Designing a nanobody against stage V sporulation protein S

The target is stage V sporulation protein S, and the binder is a 126-residue nanobody.

Target sequence: MEVLKVSARSRSTAVAGAIAGVIREGNVAEVQAIGAGAVNQAVKAVAIARTYLEEDGIDIVCIPSFVEIDIDGQERTAVKLTVRRAS

Starting nanobody: QVQLQESGGGLVMTGGSLRLSCAVSGRISDNYVMAWFRQAPGKEREFVSGMLFAFDYTYSADSVKDRFTISRDKTKNTVYLQMNSLKPEDTAVYYCAAVELGPHTNKITEEDYKYWGQGTQVTVSS

The site lies mainly on the target's strands, around K5, Q32, E68 to I71 and R76, with loop residues R9, I34 and D72 alongside. The nanobody meets it chiefly through CDR2 and CDR3. Numbering runs sequentially along each chain and follows no antibody scheme. All structures and changes in binding here are computed, not measured. Each round makes replacements in the template, the best design so far.

Round 1. F55Y on the binder: predicted binding is about level with the template. This CDR2 ring lies against target K5, Q32, A33, I34 and I69. Tyrosine keeps those contacts and adds a hydrogen bond to Q32, which alone brings no clear gain. F55 stays.

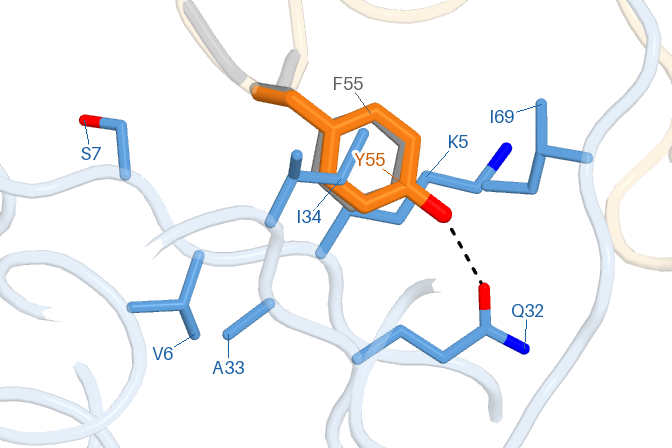
F55Y near target K5, Q32, I34 and I69, with the old side chain gray, the new one orange and target residues blue. Here and below, any dashes link polar atoms that lie close in one sampled model; the description keeps to bonds found in a majority of the models.

Round 2. The CDR replacements D56Q, H104K and I108L are predicted to weaken binding. Neutral Q56 hydrogen-bonds to target S7 but gives up the salt bridge with R9, a possible cost. K104 only grazes target M1, and L108 keeps the contacts of isoleucine. The template stands.

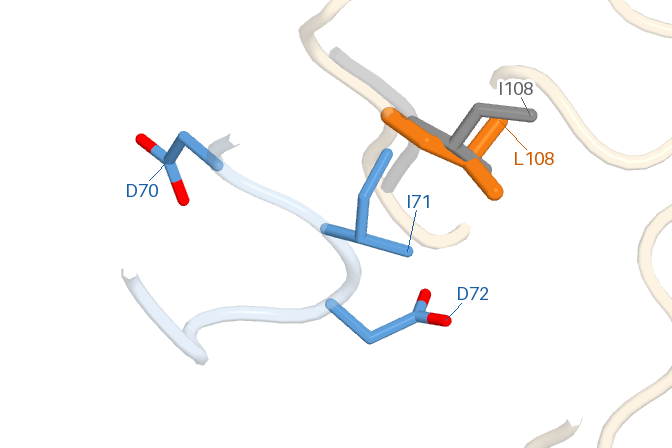
I108L beside target D70, I71 and D72.

Round 3. The Y57W, I108E, Y113P variant versus the template: the variant is expected to bind far more weakly. It cannot be placed reliably, so its contacts are unknown. The replacements remove hydrogen-bonding tyrosines from target R76 and D72 and put an acid near D70 and D72, and any of these could hurt.

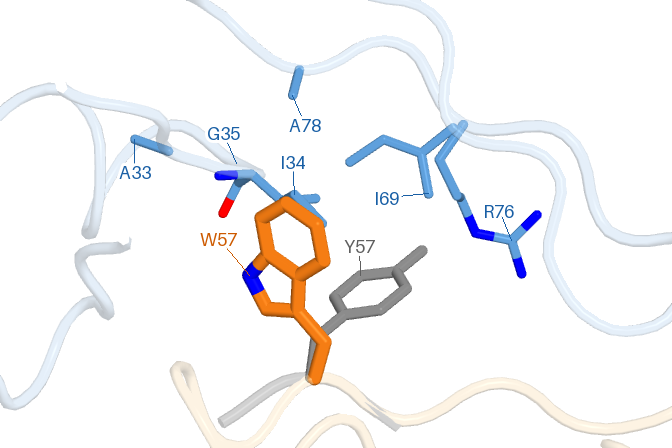
Y57W laid onto the earlier design's pose, near target I34, I69 and R76.

Round 4. The F55L, L101V, P103Y variant looks like a much worse binder in the prediction. Its position on the target is uncertain. Leucine may cover the Q32 and I34 patch less well than a ring, but the CDR3 replacements near target K5 and V3 could also be responsible.

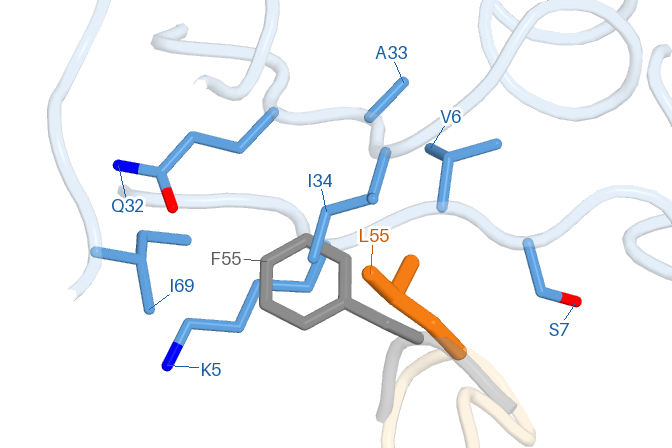
F55L laid onto the earlier design's pose, near target K5, Q32, I34 and I69.

Round 5. F55Y, Y57D and Y59F on the binder: predicted binding is up. Y55 again hydrogen-bonds to target Q32, and D57 turns a hydrogen bond with R76 into a salt bridge. F59 loses its bond to D72 but touches R76, while binder V33, F37 and F47 gain contacts with target I71, D72 and Q74, respectively. Since F55Y alone was neutral, the gain probably needs at least one of the other replacements. This becomes the template.

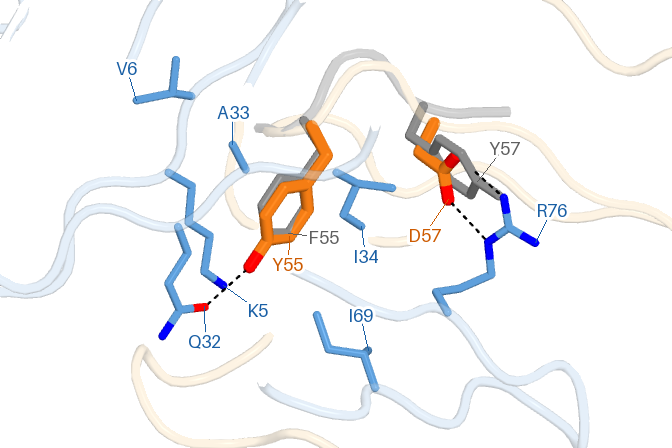
F55Y and Y57D with target Q32, I34, I69 and R76.

Round 6. The CDR3 replacement P103L is predicted to weaken binding. Proline only brushes target V3 and K5, whereas leucine rests against V3. The contacts do not explain the loss; proline may help hold the loop's shape.

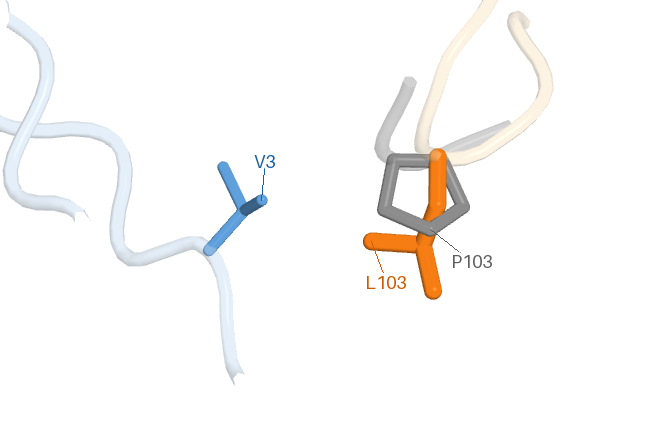
P103L beside target V3.

Round 7. The Y55F, F59Y variant versus the template: computed binding is weaker. The hydrogen bond to target Q32 goes. Y59 regains its bond to D72, but binder F37 and E110 lose hold of that residue, and N106 leaves target I69. With D57 unchanged, this suggests that the Y55 and F59 pairing matters too.

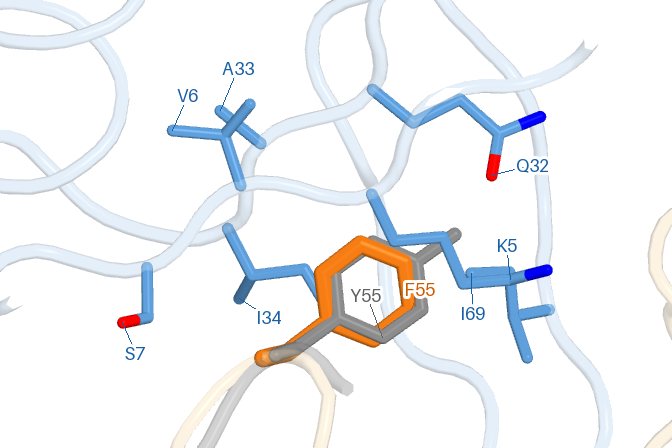
Y55F near target K5, Q32, I34 and I69.

Round 8. The Y55W variant looks like a far worse binder in the model. Tryptophan reaches target V6 and bonds to the Q32 backbone, but leaves A33. Binder F37, D57 and N106 also lose contacts, suggesting that the larger ring disturbs the fit well beyond its own position.

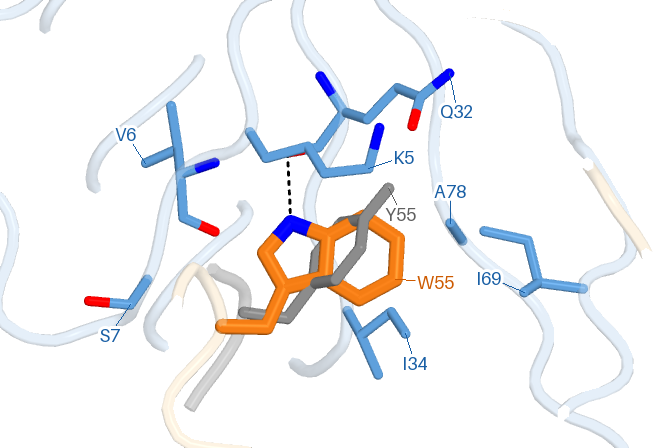
Y55W among target K5, V6, Q32, I34 and I69.

Round 9. D56Q, T58S and K107G on the binder: predicted binding is down. Q56 lies against target S7 and R9, which D56 only skims in this template, and position 58 stays marginal to R76. Glycine gives up most of the contact with target D70 and may loosen CDR3, though its share of the loss is unknown.

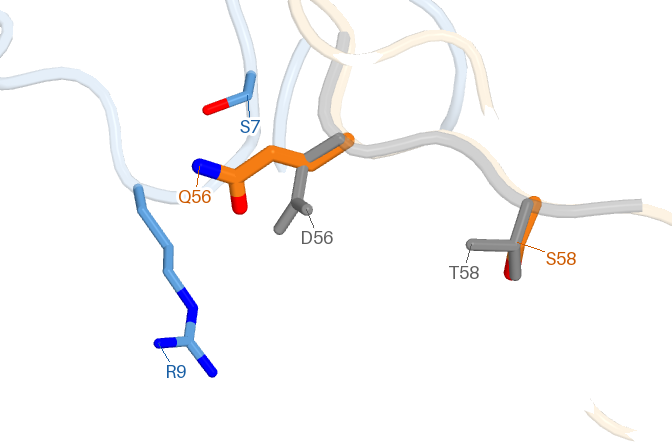
D56Q and T58S, with target S7 and R9.

Round 10. The CDR2 replacement Y55Q is expected to weaken binding. Glutamine still touches target K5 and I34 but loses Q32, A33 and I69. A flexible polar side chain apparently cannot stand in for the ring's broad face.

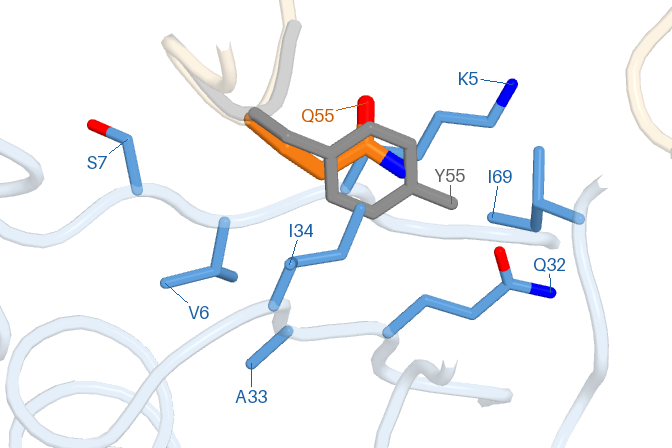
Y55Q near target K5, Q32, I34 and I69.

Round 11. The Y55I, D56E variant versus the template: the variant is modelled as binding more weakly. E56 forms a salt bridge with target R9, but isoleucine, like glutamine, keeps only K5 and I34. Binder L52 also shifts from target I71 to K5. The missing ring is the likelier cause.

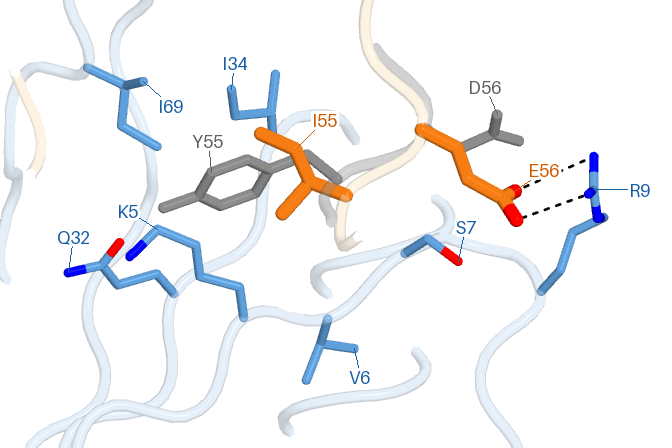
Y55I and D56E with target K5, S7, R9 and I34.

Round 12. The V33P, Y55K, D57T variant looks like a much poorer binder by prediction, and no dependable complex emerges. It removes the ring at 55 and the acid facing target R76, and puts proline in CDR1. Lysine near target K5 might also be repelled. These effects cannot be separated.

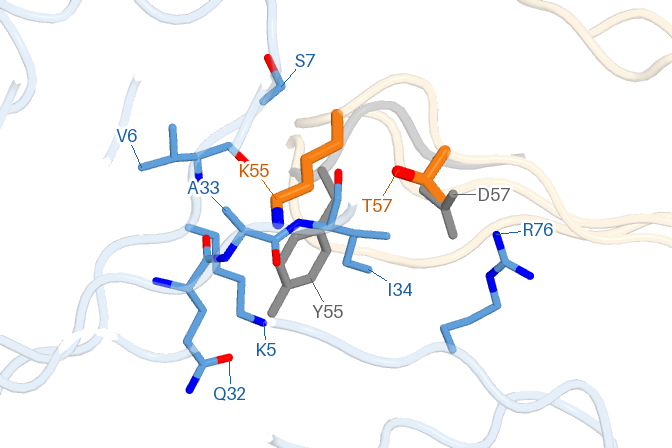
Y55K and D57T laid onto the earlier design's pose, near target K5, Q32, I34 and R76.

Round 13. Y55P, L101P and N106H on the binder: predicted binding is sharply down. The model offers no trustworthy placement. New prolines could distort both CDR2 and CDR3, including the stretch where N106 pairs with the backbone of target D70. The template is still that of round 5.

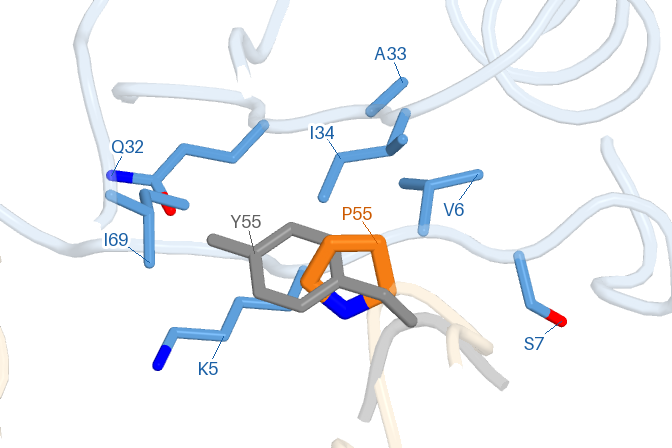
Y55P near target K5, Q32, I34 and I69.

Round 14. The CDR replacements D56E and H104R are predicted to strengthen binding. Glutamate, one carbon longer than aspartate, reaches target R9 for a salt bridge, this time with Y55 intact. Where histidine only grazed target M1 and V3, arginine pairs with E30. Either charge pair may contribute, and both replacements enter the template.

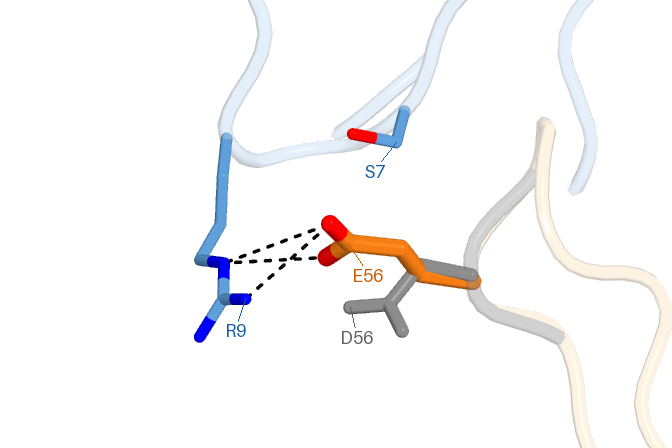
D56E beside target S7 and R9.

Round 15. The Y113W variant versus the template: the variant is predicted to bind more tightly. Tryptophan in CDR3 keeps a hydrogen bond to target D72 and now lies against I71, plausibly covering that hydrophobic side chain better. Binder V33 loses its I71 contact, and R104 moves from target E30 to M1, so that salt bridge seems dispensable. W113 is carried forward.

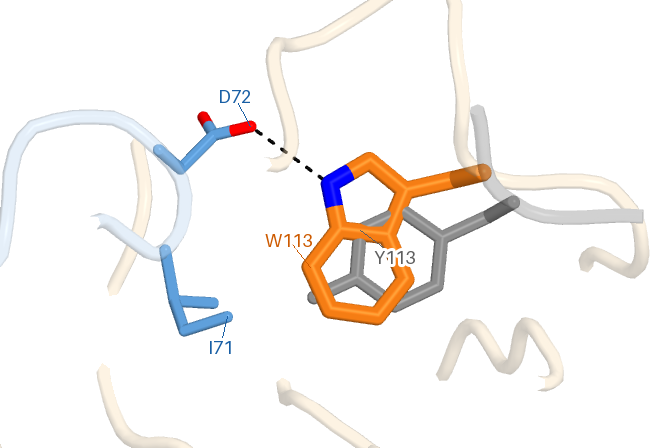
Y113W beside target I71 and D72.

Round 16. The Y55F, D57F, R104H variant looks like a worse binder as computed. It loses the hydrogen bond to target Q32, the salt bridge with R76 and the bond to the M1 backbone. F57 still touches I34 and R76, but nonpolar contact does not seem to repay the combined losses.

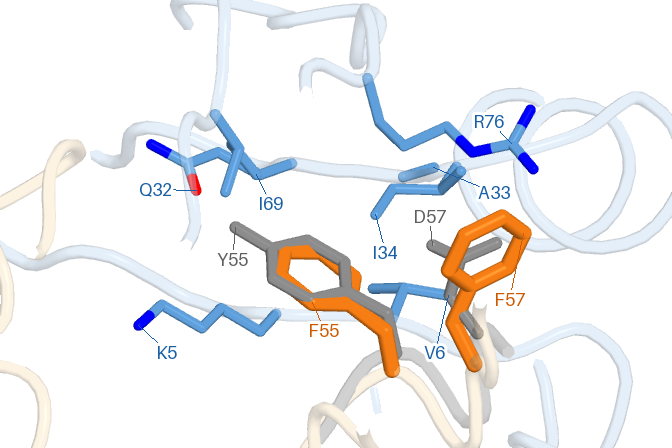
Y55F and D57F with target Q32, I34, I69 and R76.

Round 17. I108F on the binder: predicted binding is far down. Phenylalanine keeps the backbone hydrogen bonds to target D70 and D72 and the contact with I71, so the contacts leave the drop unexplained. The ring may fit poorly in this space. I108 stays.

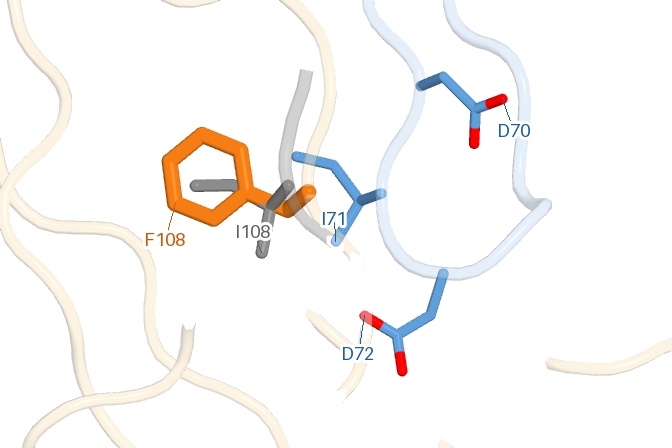
I108F beside target D70, I71 and D72.

The best design comes from round 15 and carries F55Y, D56E, Y57D, Y59F, H104R and Y113W. It is predicted to bind far better than the starting nanobody, with a confidently modelled interface.

Final nanobody: QVQLQESGGGLVMTGGSLRLSCAVSGRISDNYVMAWFRQAPGKEREFVSGMLFAYEDTFSADSVKDRFTISRDKTKNTVYLQMNSLKPEDTAVYYCAAVELGPRTNKITEEDWKYWGQGTQVTVSS

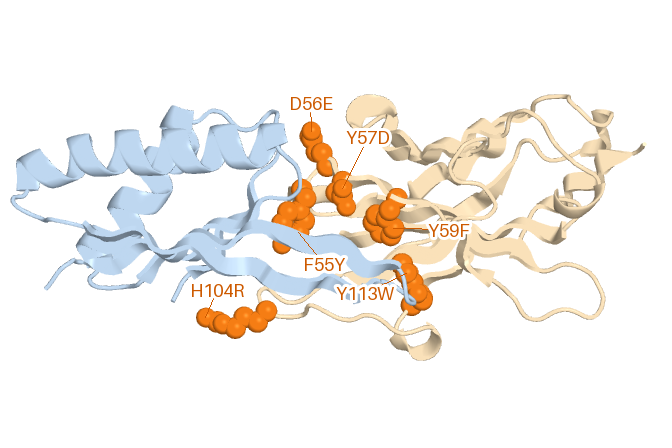
The whole final complex, with the target pale blue, the binder pale orange and side chains that differ from the start as orange spheres.

The predictions favor a tyrosine-sized ring at binder position 55, spanning target K5, Q32, A33, I34 and I69. Beside it they favor acids, E56 facing target R9 and D57 facing R76, along with F59 against I71, Q74 and R76 and an arginine at 104 near M1. These were all gained in combinations, so their separate worth is uncertain.

Along target D70 to D72, the favored designs pair backbone with backbone through binder N106 and I108, and W113 covers I71 while bonding to D72. The predictions argue against tryptophan or a nonaromatic side chain at 55, phenylalanine at 108 and leucine in place of P103. New prolines also appear risky, though they are only tried alongside other replacements.